# Side-chain requirements of a nanobody against an EVE domain-containing protein

A tryptophan on a helix was the most distinctive residue of the site on the target, an EVE domain-containing protein. Small helical residues and charged loops lay around it.

Target sequence: MPDVSVYVFSSKNITNIWAGYGAETWAVAIGSETTNKGKKTKAAKMPVGSFGLLYCEPWKAFTVPFVTCSEADPLNTESEIWEGQWMLPFRFRALGSPRHRLAGHEILSLPGAKERGTTNYANYLTVQGNFAFQPSSIDQRDWHALVSQLVGK

Starting nanobody: EVKLVESGGGLVQPGGSLRLSCAASGRIFIIIQSGWYRQTPGKQRDLVAGITGSGEIYYGDSVKGRFTISRDNTKNTVYLQMNSLKPEDTAVYYCAALIKRSPTSGVKLYWGQGTQVTVSS

The predicted pose of the binder on its target:
């Protein structure tokens, strides 16, 4: 069974998770020139229709599975839905809301993660901000289970 | 242009209740989402409660079961009923709303000025 590529985006802010979900828009932090250049290169490789997932650092949990509806825009910033300026904005369709979340440690109980012997969920679904737009390759069964739990009612 | 105005804050004893209101005015095509956030000095604003245009509701873990968000679409007003108040609930409470001003405009997040809630014996 083929793996699924999932783009994980992290936030230190519950406010930003809720606002991004509501606007169906995400973007990433602006860093040094070198870091920004790397992010632009990786972002150019994310096609429309990509699977995504948010990670909320205060909750230590994944939330808001989504599908991208645009490519990341290297020429513009987002400055209207979050405090400050944010680079590489893109649009998505949310499959679930921040009401539903899956704690990071629960990732280790998913079938594919178990079969791989995964002991650190961050090695399976990358949550570090330095790796924005770098996809994680996970078992298709795990993606389906994760979405099923996070779609909710 | 778009303005959010909170009211209903104040001083209350532990176990008491308060009701906050947030009225939105100005050019509003649609309110996609409204919510209440709170902040203590030196910390980030924390989500207290939110409600979407379709009626989906969310609460922060520390207030679930004690606080209730509701809205009156005819007045573009969102409410936060706060029951069983604790000293830990002491904060500045901000209303926020994600709004489109016209059918073709982008979405923008607006904040109110904040209202102080103090819970002390």
């Amino acid at each position: 069974m083929p793996d699924v590529s999932v783009y994980v985006f992290s936030s230190k802010n519950i406010t930003n998770i809720w606002a991004g979900y509501g606007a169906e828009t995400w973007a990433v932090a602006i860093g040094s020139e070198t870091t920004n250049k790397g992010k632009k290169t990786k972002a150019a490789k994310m096609p429309v229709g990509s699977f995504g997932l948010l990670y909320c650092e205060p909750w230590k949990a994944f939330t808001v599975p989504f599908v991208t509806c645009s490519e990341a825009d290297p020429l513009n910033t987002e400055s209207e839905i979050w405090e400050g300026q944010w680079m590489l904005p893109f649009r998505f369709r949310a499959l679930g809301s921040p009401r539903h979340r899956l704690a990071g440690h629960e990732i280790l109980s998913l079938p594919g993660a178990k079969e791989r012997g995964t002991t650190n969920y961050a090695n399976y679904l990358t949550v570090q901000g330095n790796f924005a737009f770098q996809p994680s390759s996970i078992d298709q069964r795990d993606w389906h289970a994760l979405v099923s739990q996070l779609v909710g009612k | 242009e778009v303005k959010l105005v909170e009211s209903g804050g104040g001083l209350v004893q532990p176990g008491g209740s308060l009701r906050l209101s947030c009225a939105a005015s100005g050019r509003i095509f649609i309110i996609i989402q409204s919510g209440w956030y709170r902040q203590t000095p030196g910390k980030q604003r924390d989500l207290v409660a939110g409600i979407t245009g379709s009626g989906e509701i969310y609460y922060g873990d520390s207030v679930k079961g004690r606080f209730t968000i509701s809205r009156d679409n005819t007045k573009n007003t969102v409410y936060l009923q706060m029951n069983s108040l604790k000293p830990e609930d002491t904060a500045v409470y901000y209303c926020a709303a994600l709004i489109k001003r016209s059918p073709t405009s982008g979405v923008k997040l607006y904040w109110g000025q904040g209202t102080q809630v103090t819970v002390s014996s």

Numbering is sequential along each chain, not by an antibody scheme. Initially, the binder's CDR2 loop met target Trp18 and Arg99, its CDR3 loop met Gly22, Ala23, Glu80 and Ile81, and its framework covered Thr15. Each variant was made from and compared with the best design so far, called the reference. All structures and binding effects were predicted by computation, and none was measured.

## 1. Positions 33 and 107

Mutating glutamine 33 to tryptophan in CDR1 and valine 107 to arginine in CDR3 was expected to reduce affinity sharply. Gln33 had grazed target Trp18, Tyr21 and Gly22, while Val107 rested on target Ala23. No reliable complex was obtained. Either larger side chain may have crowded the helix.

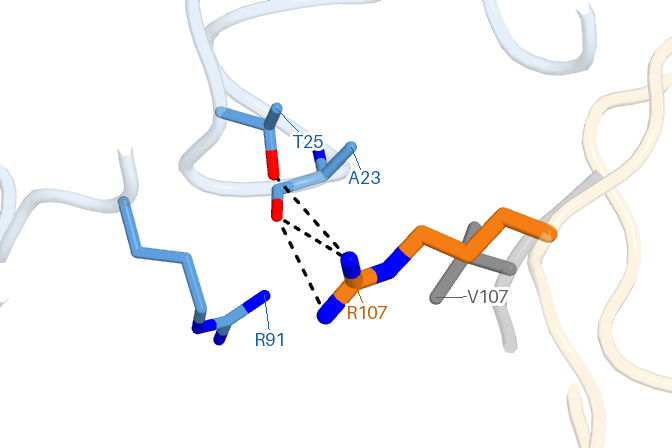
Valine 107 to arginine near target Ala23, Thr25 and Arg91, with the old side chain gray, the new one orange and target residues blue. Dashes in these pictures mark polar contacts in a single prediction; the text follows the consensus of the predictions, so the two can differ.

## 2. Positions 108 and 109

A large gain in affinity was expected from lysine 108 to arginine with leucine 109 to methionine, and this CDR3 variant became the reference. Arg108 preserved the salt bridge to target Glu80, and Met109 kept the backbone hydrogen bond to it. Methionine also reached target Ala19 in addition to Ile81, while binder Tyr58 lost contact with target Arg99. The longer, flexible methionine plausibly filled the space better, although neither mutation was tested alone.

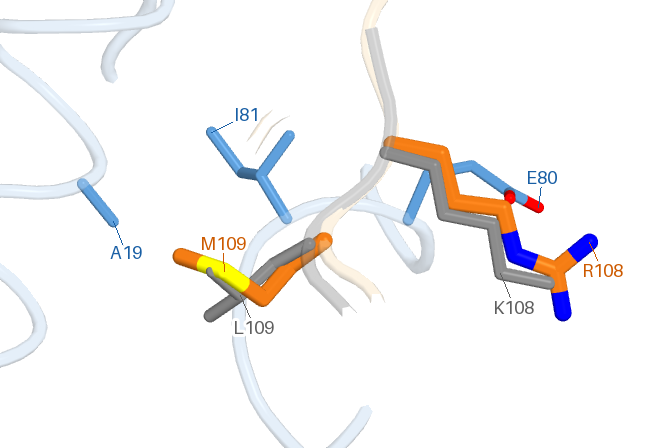
Leucine 109 to methionine and lysine 108 to arginine, with target Ala19, Glu80 and Ile81.

## 3. Position 58

Tyrosine 58 to glycine, in CDR2, was expected to enhance affinity and was carried forward. Removing the ring sacrificed its packing against target Trp18, but three framework contacts appeared. Binder Leu47 met that tryptophan, Arg45 made a backbone hydrogen bond to target Thr15, and Asp61 formed a salt bridge with target Arg101. The bulky tyrosine may have kept the framework from settling.

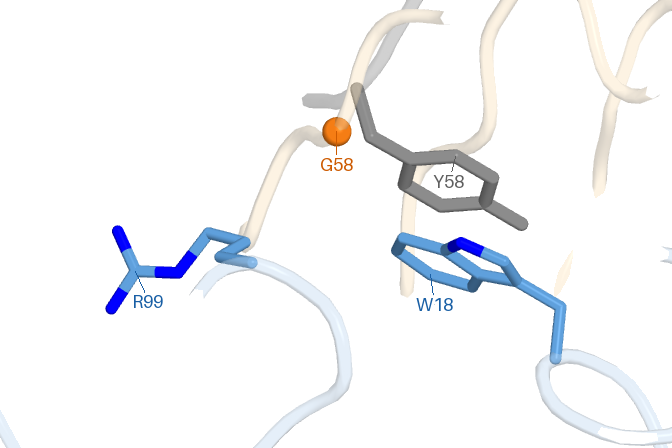
Tyrosine 58 to glycine, with target Trp18 and Arg99.

## 4. Positions 98 and 108

With leucine 98 to tyrosine and arginine 108 to histidine, both in CDR3, expected affinity fell steeply. Leu98 had nestled among target Ala19, Gly22, Ala23 and Ile81, and Arg108 had paired with target Glu80. The variant could not be placed confidently. Tyrosine may have been too large, and the shorter, mostly neutral histidine a poor partner for glutamate.

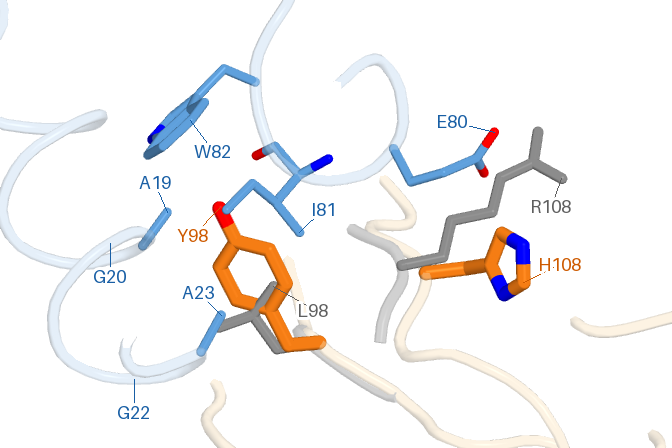
Leucine 98 to tyrosine and arginine 108 to histidine, overlaid on the reference pose near target Ala19, Gly22 and Glu80.

## 5. Positions 50, 107 and 108

Together, glycine 50 to alanine, valine 107 to proline and arginine 108 to lysine were expected to enhance affinity, and all three entered the reference. In CDR2, Ala50 set a methyl group against target Trp18, which glycine had scarcely reached. Pro107 stayed on target Ala23, perhaps stiffening CDR3, and Lys108 retained the salt bridge to target Glu80. Binder Arg45 lost its hydrogen bond to target Thr15. The gain could not be assigned to one mutation.

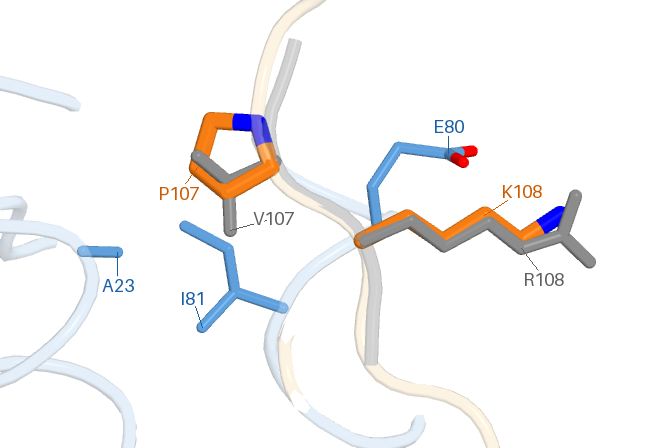
Valine 107 to proline and arginine 108 to lysine, with target Ala23, Glu80 and Ile81.

## 6. Positions 50, 56 and 98

Alanine 50 to tryptophan, glutamate 56 to aspartate and leucine 98 to tryptophan were jointly expected to reduce affinity greatly. No dependable pose emerged. The new rings probably lacked room where Ala50 had met target Trp18 and Leu98 had met target Gly22 and Ala23. The shorter aspartate may also have missed Glu56's hydrogen bonds to target Tyr21 and Ser97 and its salt bridge to Arg99.

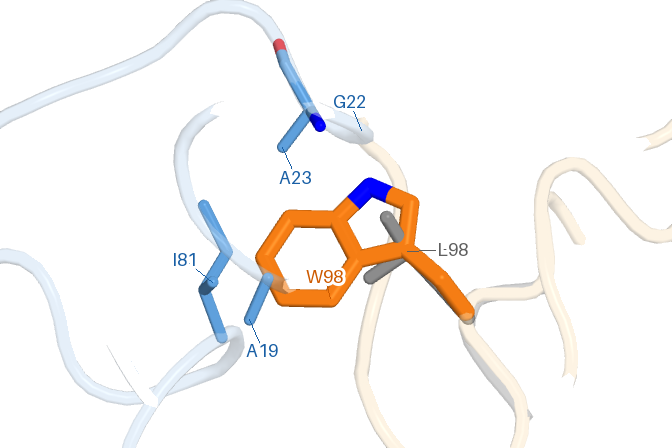
Leucine 98 to tryptophan, overlaid on the reference pose near target Ala19, Gly22, Ala23 and Ile81.

## 7. Position 58

Changing glycine 58 to isoleucine left expected affinity essentially unchanged, so glycine stayed. Isoleucine packed against target Trp18 and Pro98, where glycine had offered little. Binder Gln33 and Thr52 gained contacts with that tryptophan while Leu47 lost its own, suggesting an even trade.

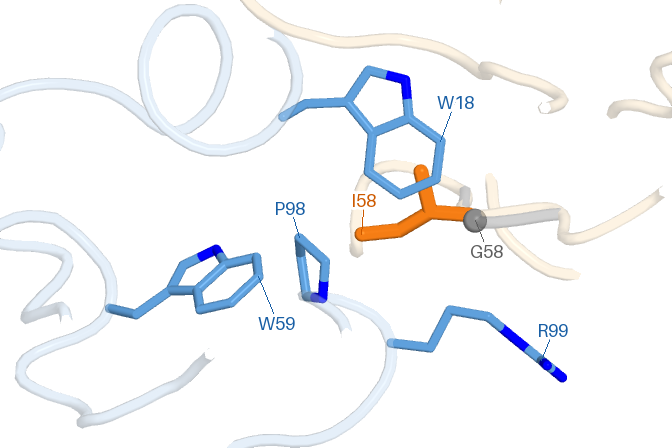
Glycine 58 to isoleucine, with target Trp18, Trp59, Pro98 and Arg99.

## 8. Positions 32 and 52

Reduced affinity was expected from isoleucine 32 to glutamine in CDR1 with threonine 52 to tryptophan in CDR2. Gln32 gave up isoleucine's packing on target Gly22, whereas Trp52 engaged target Trp18 and Tyr21 more fully than threonine had. Binder Tyr37 and Gln44 gained contacts, but Gln33 and Ala50 no longer packed against target Trp18, and Asp61 lost its salt bridge. The large ring may have shifted the binder unfavorably.

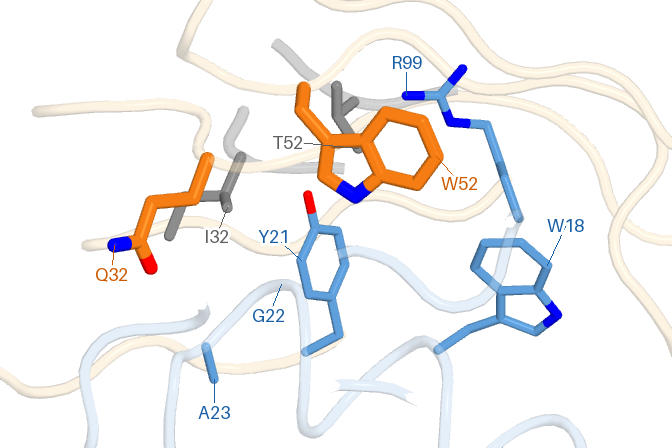
Threonine 52 to tryptophan and isoleucine 32 to glutamine, with target Trp18, Tyr21 and Gly22.

## 9. Positions 32 and 108

Isoleucine 32 to threonine with lysine 108 to tyrosine was expected to reduce affinity severely. Thr32 exchanged packing on target Gly22 for a hydrogen bond to its backbone. Tyr108 still touched target Glu80 but could not form a salt bridge. The lost charge pair, the lost nonpolar contact or both apparently outweighed new contacts from binder Arg45 and Leu98.

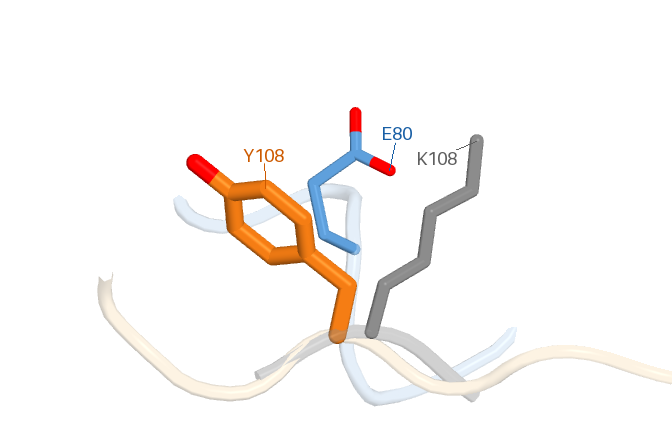
Lysine 108 to tyrosine, with target Glu80.

## 10. Position 33

On its own, glutamine 33 to aspartate caused a large drop in expected affinity. Gln33 had lain against target Trp18 and hydrogen-bonded to its backbone, and the variant yielded no trustworthy complex. Aspartate is shorter, charged and lacks the amide's hydrogen-bond donor, which probably made it unsuitable beside the helix.

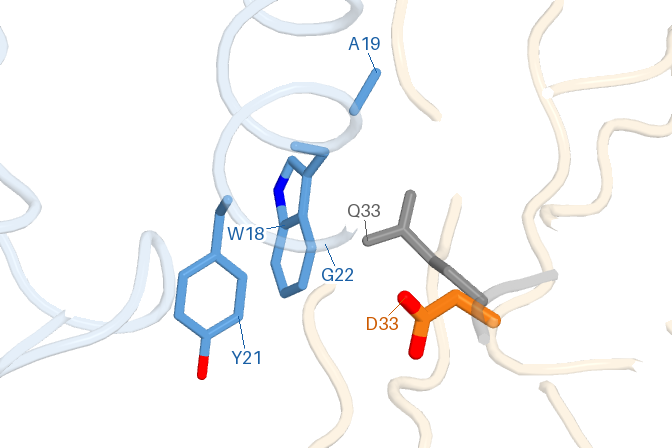
Glutamine 33 to aspartate, overlaid on the reference pose near target Trp18, Ala19, Tyr21 and Gly22.

## 11. Positions 50, 57 and 58

Alanine 50 to isoleucine, isoleucine 57 to valine and glycine 58 to serine were expected to make little difference to affinity and were not retained. Ile50 kept contact with target Trp18, Ser58 joined it there, and Val57 remained at the fringe of target Arg99. Binder Leu98 also reached target Ile81. This part of CDR2 seemed to tolerate moderate changes in size.

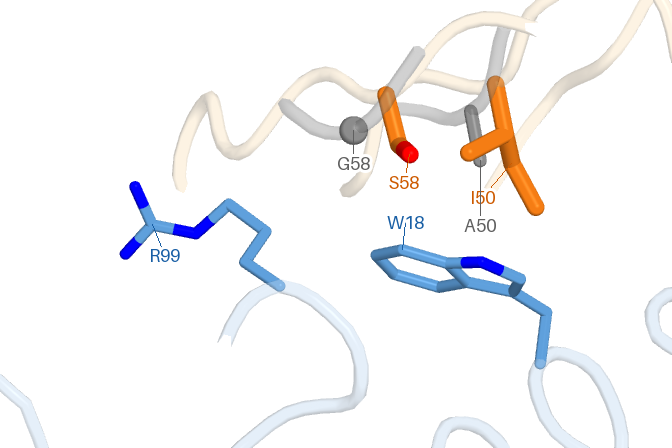
Glycine 58 to serine and alanine 50 to isoleucine, with target Trp18 and Arg99.

## 12. Position 57

Expected affinity held steady after mutating isoleucine 57 to threonine, and the reference stood. A marginal contact with target Arg99 became a backbone hydrogen bond. The contacts did not explain why this brought no benefit.

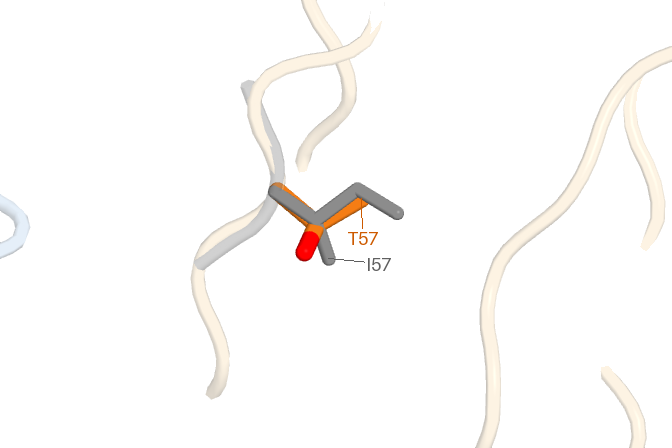
Isoleucine 57 to threonine, with no target residue near enough to be drawn.

## 13. Positions 52, 57 and 98

Combining threonine 52 to aspartate, isoleucine 57 to valine and leucine 98 to isoleucine was expected to reduce affinity. Asp52 gained a hydrogen bond to target Tyr21 as binder Glu56 lost one. Ile98 kept target Gly22 but exchanged Ala23 for Ala19, and Val57 stayed peripheral. Since valine had been tolerated in variant 11, competition between the acids or altered branching at position 98 seemed likelier causes.

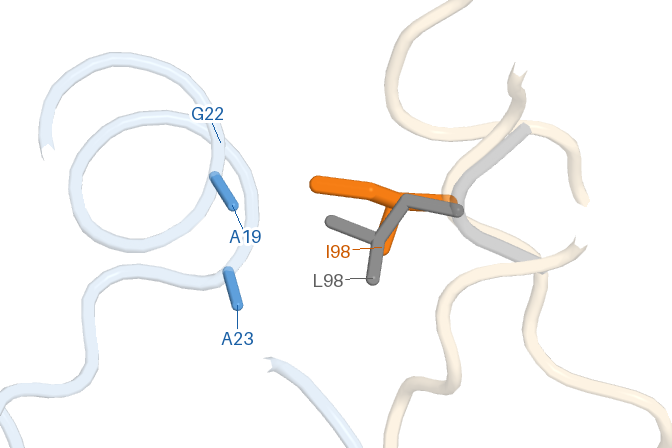
Leucine 98 to isoleucine, with target Ala19, Gly22 and Ala23.

## 14. Positions 33, 50 and 57

For glutamine 33 to isoleucine, alanine 50 to glycine and isoleucine 57 to leucine, the expected loss of affinity was large. The binder's placement became uncertain. Ile57 had made little contact, but isoleucine could not supply Gln33's hydrogen bond and glycine lacked Ala50's methyl group, so the hold on target Trp18 probably suffered.

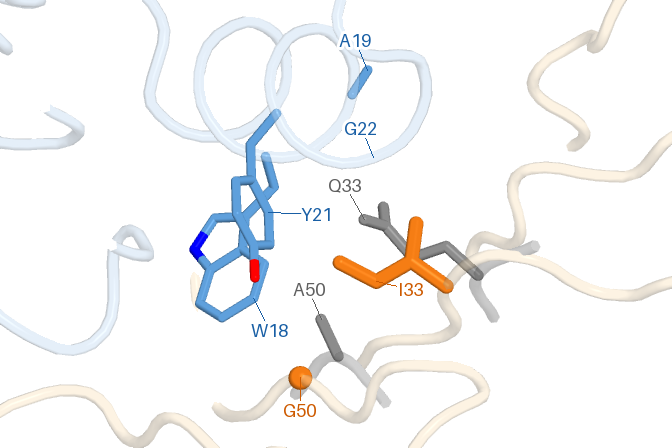
Glutamine 33 to isoleucine and alanine 50 to glycine, overlaid on the reference pose near target Trp18, Ala19, Tyr21 and Gly22.

## 15. Positions 50 and 98

Alanine 50 to glycine with leucine 98 to histidine was expected to reduce affinity drastically. No convincing complex was found. The mutations removed a methyl group from beside target Trp18 and substituted a polar ring for the leucine lying against target Gly22 and Ala23. Both may have weakened nonpolar packing.

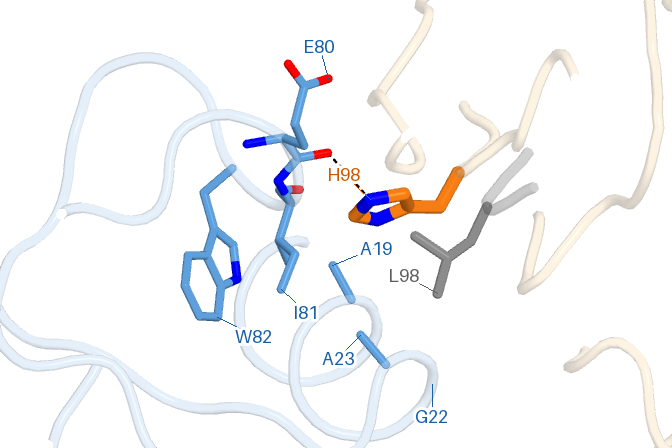
Leucine 98 to histidine, with target Ala19, Gly22, Ala23 and Ile81.

## The resulting design

Variant 5 was the best overall, with predicted affinity far above that of the start and a confidently modelled interface. Its net mutations were glycine 50 to alanine, tyrosine 58 to glycine, valine 107 to proline and leucine 109 to methionine.

Final nanobody: EVKLVESGGGLVQPGGSLRLSCAASGRIFIIIQSGWYRQTPGKQRDLVAAITGSGEIGYGDSVKGRFTISRDNTKNTVYLQMNSLKPEDTAVYYCAALIKRSPTSGPKMYWGQGTQVTVSS

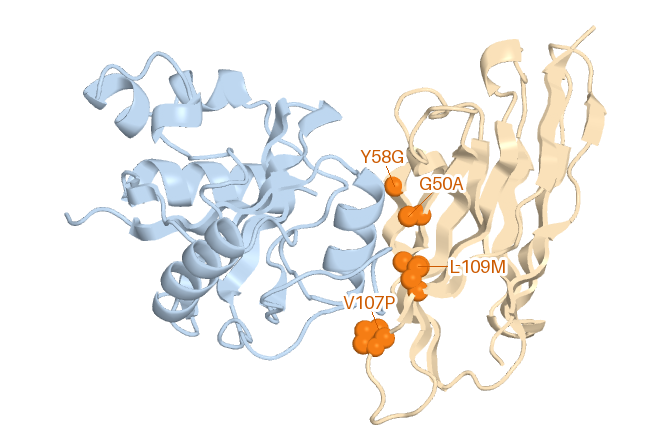
The final complex, with the target pale blue, the binder pale orange and side chains that differ from the start as orange spheres.

The predictions favored surrounding target Trp18 with modestly sized binder side chains: a hydrogen-bonding glutamine at 33, aliphatic residues at 47 and 50, and something smaller than tyrosine at 58. The nonpolar patch of target Ala19, Gly22, Ala23 and Ile81 suited binder Ile32, Leu98, Pro107 and Met109, while framework Tyr37 and Trp111 covered target Thr15. Complementary charges completed the interface, with binder Lys108, Arg45, Glu56 and Asp61 pairing with target Glu80, Glu83, Arg99 and Arg101, respectively. Arginine also served at binder position 108, and position 57 appeared permissive.

The clearest predicted liability was aspartate at binder position 33. On the less direct evidence of combined mutations, the predictions also disfavored replacing Leu98, especially with a ring, placing tryptophan at 33, 50 or 52, making position 32 polar, and removing the positive charge at 108.